Nanobody replacements at a helical site on a DNA polymerase

A tryptophan on a helix marks this site on a DNA-directed DNA polymerase from Rhizobiaceae, with an acidic residue about one turn away on either side. All structures and binding effects described here are model predictions, and experiments might show something different.

Target sequence: MTDIHSFDPAWEGIRPLIEKVWGYCDANDISAKTVTLKVKYANFTQITRSKTTAMPFGSFFDLEDTVKSLLEAIFPVSRGIRLLGVTLSSLERKSAEREPPQLLLFT

Starting nanobody: QVQLVESGGALVQPGGSLRLSCAASGFTSGIITMRWYRQAPGKEREWVAGMAVYSGSTSYEDSVKGRFTISRDDARNTVYLQMNSLKPEDTAVYYCNVFSRRYYWGQGTQVTVSS

Computed backbone of the complex, before any changes:
């Protein structure tokens, strides 16, 4: 088993997970206000780091940037990373009552 | 170049059926989500159905649940919307929407349900 010791391989590993959790929200017409990064180290200790926003994440790139920042903040590590996880929470069903004007009229 | 091409919109009588197609081409990144939206005259665009491509999981807006089915042809990146028991309230332009790192929209296909 090869543990992760630096940011770049951790980021490449977590990027598909970010896409998948975003896709879940898209498929169900829901949005999220909280993202949680889970890190398990080689000695089986684990940490979580979360960010909660006042409004749901407005774009995939906002979510991606948030996770990137959470991940950057855990480096340097003294032990290798064995597992990375991403979870979205504080889920809300989207509402038509407050649509941004830019979405009104075109494809 | 990315293209989404909807087809299958038509005029049908209440209680009828239609199958809409959305052919997706030109994507260089994996397709993550495929969705259908609709927009009736004078109304805001509303979500109708969605599919998470990696799992095949589907979800529907309440007013179409049990009447509409989203499905996918795994081989050619085409998503379908089978619409049964159509009602005048289903009259709208139907749009295909795809997420692959960013969102892409089709041009729309008109569905009219009128007696």
């Amino acid at each position: 088993m090869t543990d992760i010791h630096s940011f770049d391989p951790a980021w490449e590993g977590i990027r598909p997970l970010i896409e998948k959790v975003w896709g879940y929200c898209d498929a169900n017409d829901i949005s999220a206000k909280t993202v949680t990064l889970k890190v398990k180290y080689a000695n089986f200790t684990q940490i979580t780091r979360s960010k909660t926003t006042a409004m749901p994440f407005g774009s995939f790139f906002d979510l991606e940037d948030t996770v990137k920042s959470l991940l950057e903040a855990i480096f340097p590590v003294s032990r290798g990373i064995r597992l990375l996880g991403v979870t979205l929470s504080s889920l809300e069903r989207k509402s038509a009552e407050r649509e941004p004007p830019q979405l009104l009229l075109f494809t | 170049q990315v293209q989404l091409v909807e087809s299958g919109g038509a005029l049908v009588q209440p209680g009828g059926s239609l199958r809409l197609s959305c052919a997706a081409s030109g994507f260089t990144s994996g397709i993550i989500t495929m969705r259908w939206y609709r927009q009736a005259p004078g109304k805001e665009r509303e979500w109708v159905a969605g599919m998470a491509v990696y799992s095949g999981s589907t979800s529907y807006e309440d007013s179409v649940k049990g009447r509409f089915t989203i499905s996918r042809d795994d081989a050619r990146n085409t998503v379908y919307l089978q619409m049964n028991s159509l009602k005048p309230e289903d009259t709208a332009v139907y749009y295909c929407n795809v997420f692959s790192r960013r969102y892409y929209w089709g041009q729309g296909t008109q569905v009219t349900v009128s007696s």

Numbering runs sequentially along each chain, without an antibody scheme. The tryptophan is the target's W22, and its acidic neighbours are E19 and D26. The nanobody meets W22 with CDR3 and lays CDR1 along the same helix, while CDR2 reaches K20 and N28. Its framework residue W47 rests against the target's N28 and D29, where the helix gives way to a loop. Every replacement is in the binder, and the starting design is the first running best.

1. I32→L and Y54→Q change a CDR1 isoleucine lying against the target's E19 and a CDR2 tyrosine lying against its K20. Introducing the pair lowers predicted affinity. The variant cannot be placed reliably, so its contacts are unknown. Both original residues may cover the hydrocarbon stems of those charged side chains, but either replacement could be responsible.

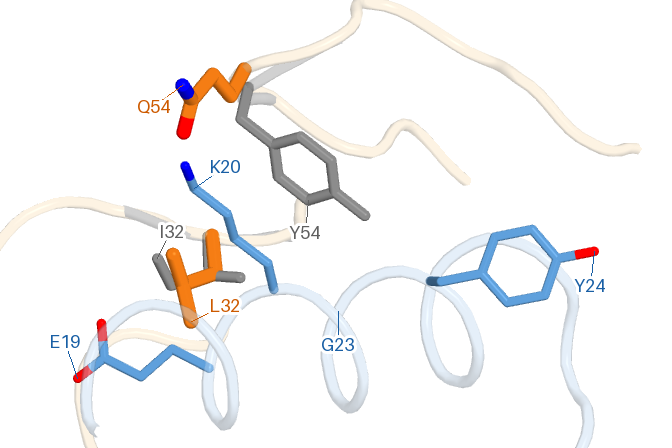
I32→L and Y54→Q overlaid on the earlier pose near target E19 and K20, with old side chains gray, new ones orange and target residues blue. Dashes in these pictures mark polar contacts in a single prediction; the discussion ignores those that don't recur across predictions.

2. T33→V removes a hydroxyl from a CDR1 residue resting on the target's D26 and A27, while A52→S adds one where CDR2 grazes the target's G23 and A27. When you put both in, predicted affinity falls sharply, and no dependable pose emerges. Size changes little, so the placement of polar groups along this helix may be what matters.

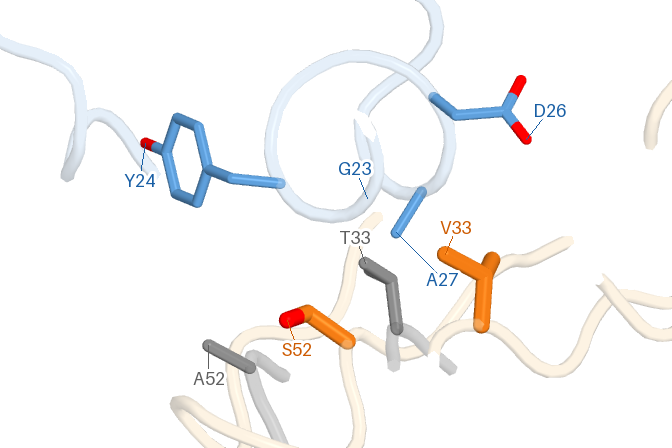
T33→V and A52→S beside target G23, D26 and A27.

3. G50→L adds bulk where CDR2 just brushes the target's A27. With it, Y103→A trims a CDR3 tyrosine that lies against the target's W22 and D26 and hydrogen-bonds to both. The pair seems, in the prediction, strongly unfavorable to binding. The docking is uncertain, and both crowding at position 50 and a gap at position 103 are plausible causes.

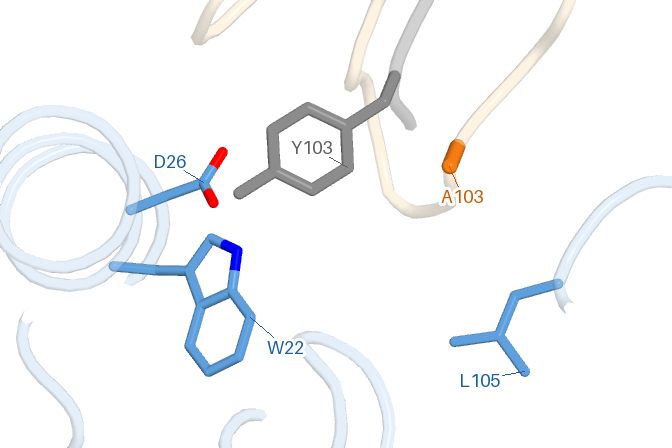
Y103→A with target W22, D26 and L105.

4. S59→Q lengthens a CDR2 serine that touches and hydrogen-bonds to the target's N28, and Y103→R replaces the tyrosine on the target's W22 and D26. The binder bearing both is predicted to fall far short of the running best, and it has no trustworthy pose. Arginine might look like a natural partner for aspartate, but any such attraction apparently cannot offset what this pair gives up.

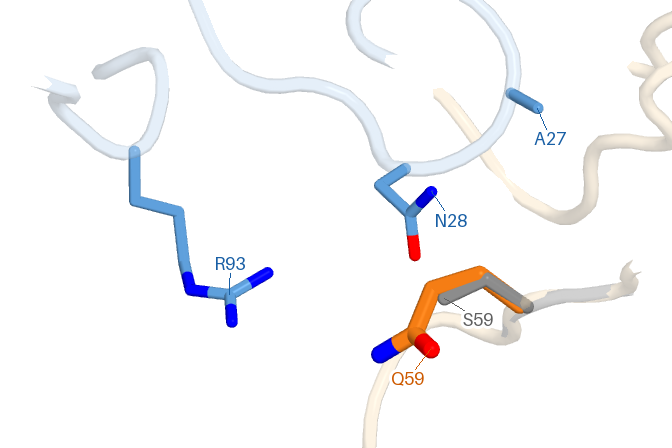
S59→Q overlaid on the earlier pose near target A27, N28 and R93.

5. I32→L alters the contact with the target's E19, while R101→G removes a CDR3 arginine that forms a salt bridge with the target's E64, close to the like charge of its R15. The computed binding call is a large loss, with no settled arrangement of the complex. Losing the bridge and loosening the loop with glycine could both contribute, though the leucine's share cannot be separated.

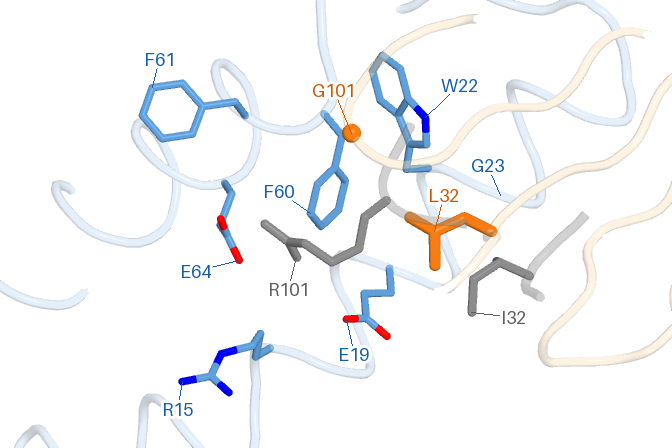
I32→L and R101→G among target residues including R15, E19, F60 and E64.

6. Y103→L, on its own, exchanges the tyrosine at the target's W22 and D26 for an aliphatic side chain. This would seem to leave predicted affinity much lower. There is no reliable pose to inspect, but here the effect belongs to a single position. Hydrophobic bulk appears insufficient: tyrosine offers a flat ring and a hydroxyl that can both donate and accept hydrogen bonds, a combination that leucine, alanine and arginine all lack.

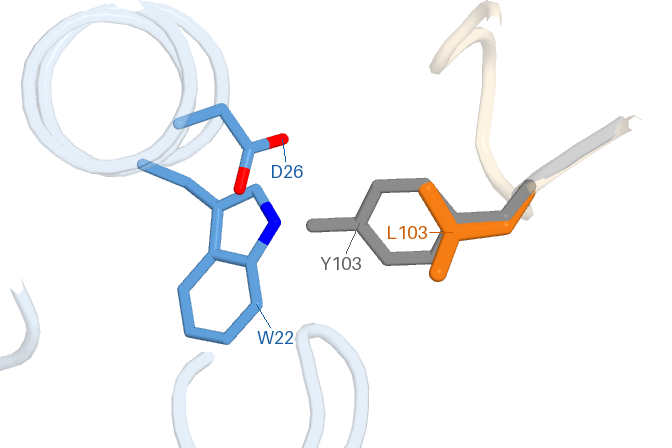
Y103→L overlaid on the earlier pose beside target W22 and D26.

7. S57→T in CDR2 and R102→S in CDR3 change residues with no persistent contact with the target. Introducing them raises predicted affinity, and both are carried into the new running best. Neither new residue engages the target, but the pose shifts and the binder's T33 gains a hydrogen bond to the backbone of the target's G23. The benefit is probably indirect, perhaps through loop shape, and cannot be assigned to either replacement.

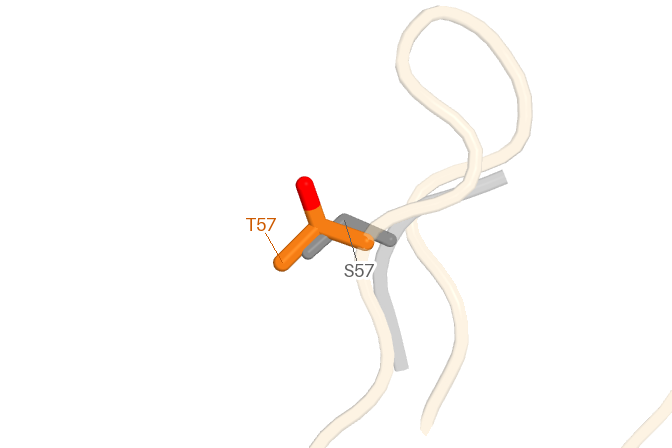
S57→T, with no target residue near enough to be drawn.

8. F99→R puts a charge where a CDR3 ring lies against the target's W22 and F60. R101→K shortens the arginine, which now bridges to the target's E19 and E64 and leans on E19 and F60. When you make both replacements, modelled affinity drops steeply, and the binder's position becomes uncertain. A charge in the aromatic patch is likely costly, and lysine may span the two glutamates less well.

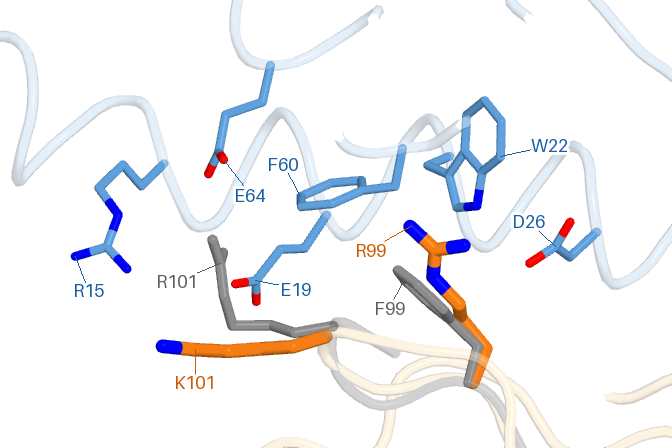
F99→R and R101→K overlaid on the earlier pose near target E19, W22, F60 and E64.

9. A52→S changes the alanine skimming the target's G23 and A27, and V53→A shrinks its CDR2 neighbour, which has no regular target partner. Placed in the running best, the pair seems unfavorable to predicted binding. The serine keeps only a glancing contact with A27, and position 53 remains uninvolved. So small a change in contacts does not explain the loss.

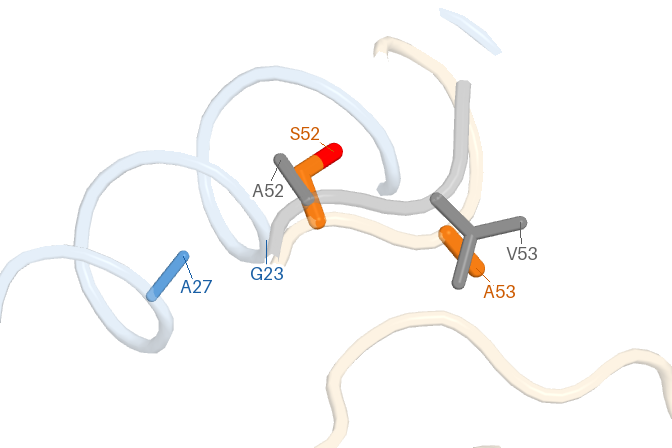
A52→S and V53→A near target G23 and A27.

10. A52→I enlarges that same alanine beside the target's G23 and A27, while F99→Y adds a hydroxyl to the ring on the target's W22 and F60. This binder is predicted to perform far worse than the running best, and no convincing complex is found. Isoleucine may be too large so near the helix, or the hydroxyl may be buried without a partner.

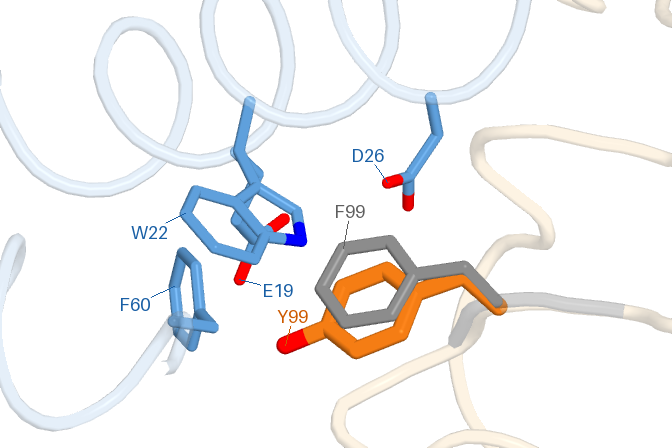
F99→Y overlaid on the earlier pose near target E19, W22, D26 and F60.

11. T28→I in CDR1 and S100→A in CDR3 replace two small polar residues, neither in steady touch with the target. The computed call is a gain, and both join the running best. They still make no lasting contact, but the interface adjusts elsewhere. The binder's T33 trades its hydrogen bond to the target's G23 backbone for one to D26, and rests on G23 instead of A27. The binder's S59 gains a hydrogen bond to the target's A27 backbone. One or both replacements may help seat the loops.

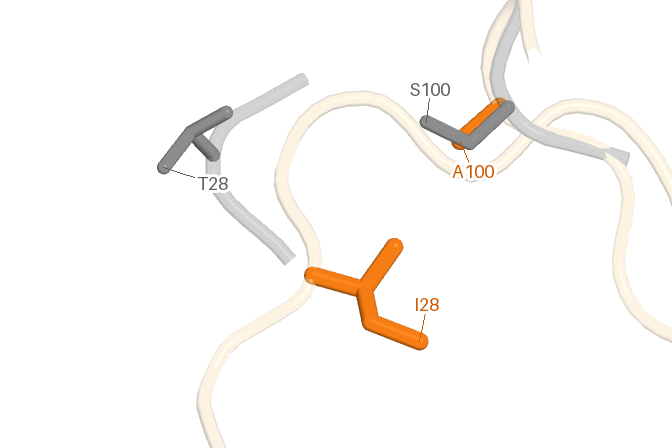
T28→I and S100→A, with the old binder overlaid on the new pose and no target residue close enough to draw.

12. R101→Y puts a neutral ring in place of the arginine that pairs with the target's E19 and E64 and lies against its F60. It would seem that predicted affinity ends up much lower. The tyrosine finds no stable contact, the pose moves, and the binder's S59 loses its bond to the target's A27 backbone. Arginine's reach and charge probably anchor this end of the interface, despite the target's nearby R15.

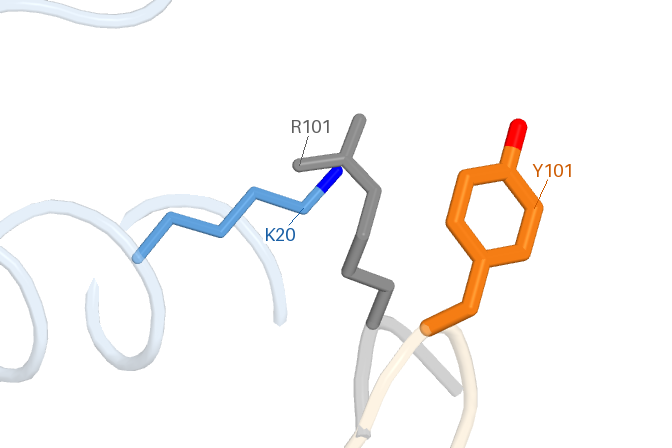
R101→Y with target K20, the old binder overlaid on the new pose.

13. R35→K changes a CDR1 arginine that presses against the target's D26 in a salt bridge and also sits near the target's K94. Introducing lysine raises predicted affinity, and this becomes the running best. Both the packing and the bridge to D26 survive, the close approach to K94 disappears, and the binder's T33 regains contact with the target's A27. The smaller cation likely keeps the attraction while easing a repulsion.

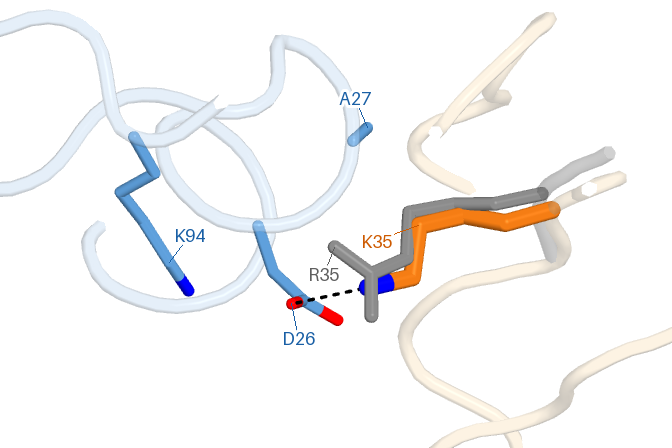
R35→K beside target D26, A27 and K94.

14. Y54→R replaces the CDR2 ring lying along the target's K20. When you put it into the binder, predicted affinity falls. The arginine holds no consistent contact with the target. A ring presumably suits the lysine's hydrocarbon stem better than a flexible polar chain does, and a second positive charge would give it further reason to turn away.

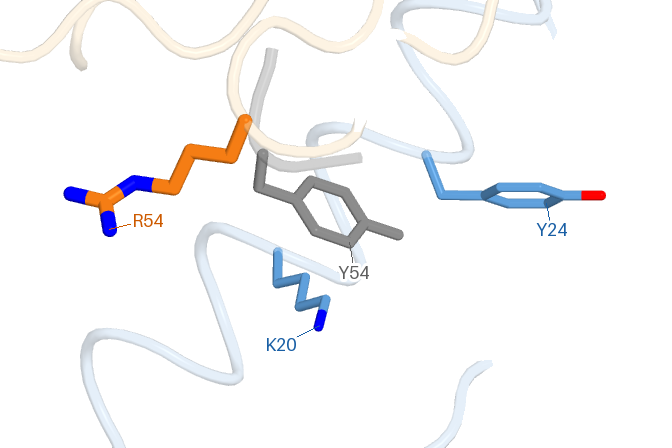
Y54→R near target K20 and Y24.

15. Y54→Q changes that tyrosine on the target's K20, and F99→W enlarges the ring against the target's W22 and F60. Together they seem highly unfavorable to modelled binding. Glutamine only grazes K20. Tryptophan keeps both aromatic partners, but the binder's Y103 loses its hydrogen bond to W22. The bigger ring may disturb its neighbour, although the thinner contact at K20 could also contribute.

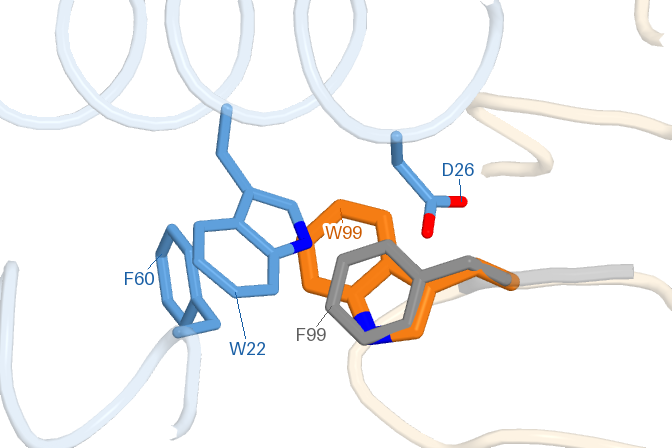
F99→W with target W22, D26 and F60.

16. G50→R places a long charged side chain where CDR2 glycine scarcely meets the target's A27. The resulting binder is predicted to underperform the running best by a wide margin. Arginine does lie against the target's A27 and D29, and in the shifted pose the binder's I32 reaches G23. However, the binder's T33 no longer rests on D26, and its W47 leaves N28 and D29. Glycine probably permits a close approach that bulk prevents, which also fits the trial containing G50→L.

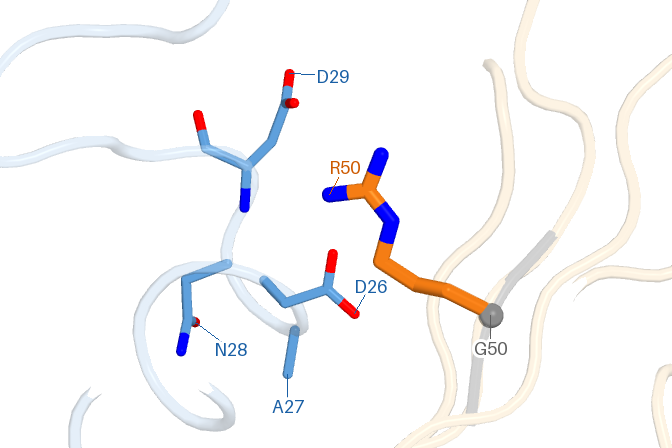
G50→R near target D26, A27, N28 and D29, the old binder overlaid on the new pose.

17. T33→S removes a methyl from the threonine that touches the target's G23, D26 and A27 and hydrogen-bonds to D26. F99→V removes the ring on the target's W22 and F60. The predicted call is a large loss. Serine keeps only the D26 interactions, and valine merely brushes W22 and D26. The binder's Y103 leaves D26 for the target's S59 and F60 backbone, its I32 meets F60, and its R101 loses the bridge to E19. The two smaller side chains seem to underfill the interface, letting their neighbours drift.

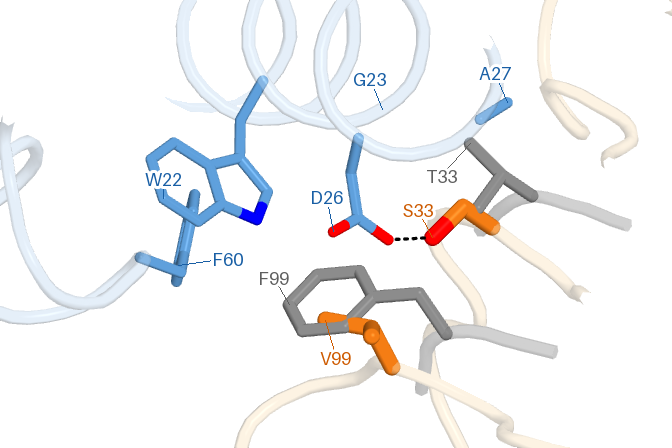
T33→S and F99→V among target W22, G23, D26, A27 and F60.

The best design overall is the one from trial 13, carrying T28→I, R35→K, S57→T, S100→A and R102→S. It is predicted to bind far better than the start, and its interface is modelled with confidence.

Final sequence: QVQLVESGGALVQPGGSLRLSCAASGFISGIITMKWYRQAPGKEREWVAGMAVYSGTTSYEDSVKGRFTISRDDARNTVYLQMNSLKPEDTAVYYCNVFARSYYWGQGTQVTVSS

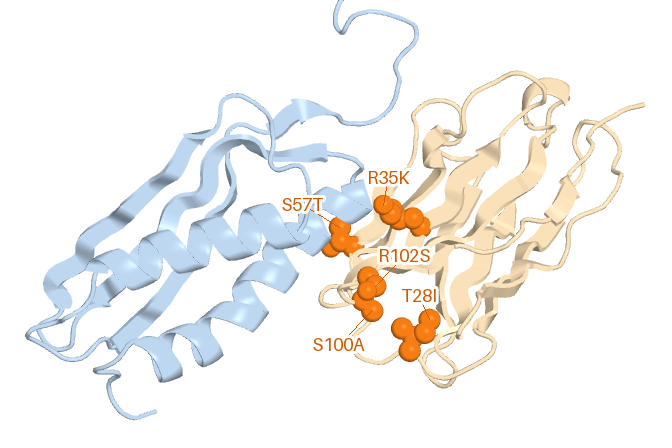
The final complex, with the target pale blue, the binder pale orange and side chains that differ from the start shown as orange spheres.

For this target, the predictions favor a closely fitted aromatic pair in CDR3: phenylalanine at 99 against the target's W22 and F60, and tyrosine at 103 hydrogen-bonding to its W22 and D26. They also favor cations matched to their surroundings, with arginine at 101 spanning the target's E19 and E64, and lysine at 35 pairing with its D26 while staying clear of its K94. Along the helix, the preferred binder has threonine at 33 over G23, D26 and A27, tyrosine at 54 on K20, and glycine at 50 to leave room. Its I32, W47, A52 and S59 complete the surface, though W47 is never varied and positions 32, 33, 52, 59 and 99 change only in pairs.

The predictions argue against bulk at binder position 50, a positive charge facing the target's K20, and giving up the tyrosine at 103 or the arginine at 101. Every pair that alters the binder's F99 also fares badly. They favor keeping that core intact, and seeking gains by easing like-charge repulsion and adjusting loop residues just outside the contact surface.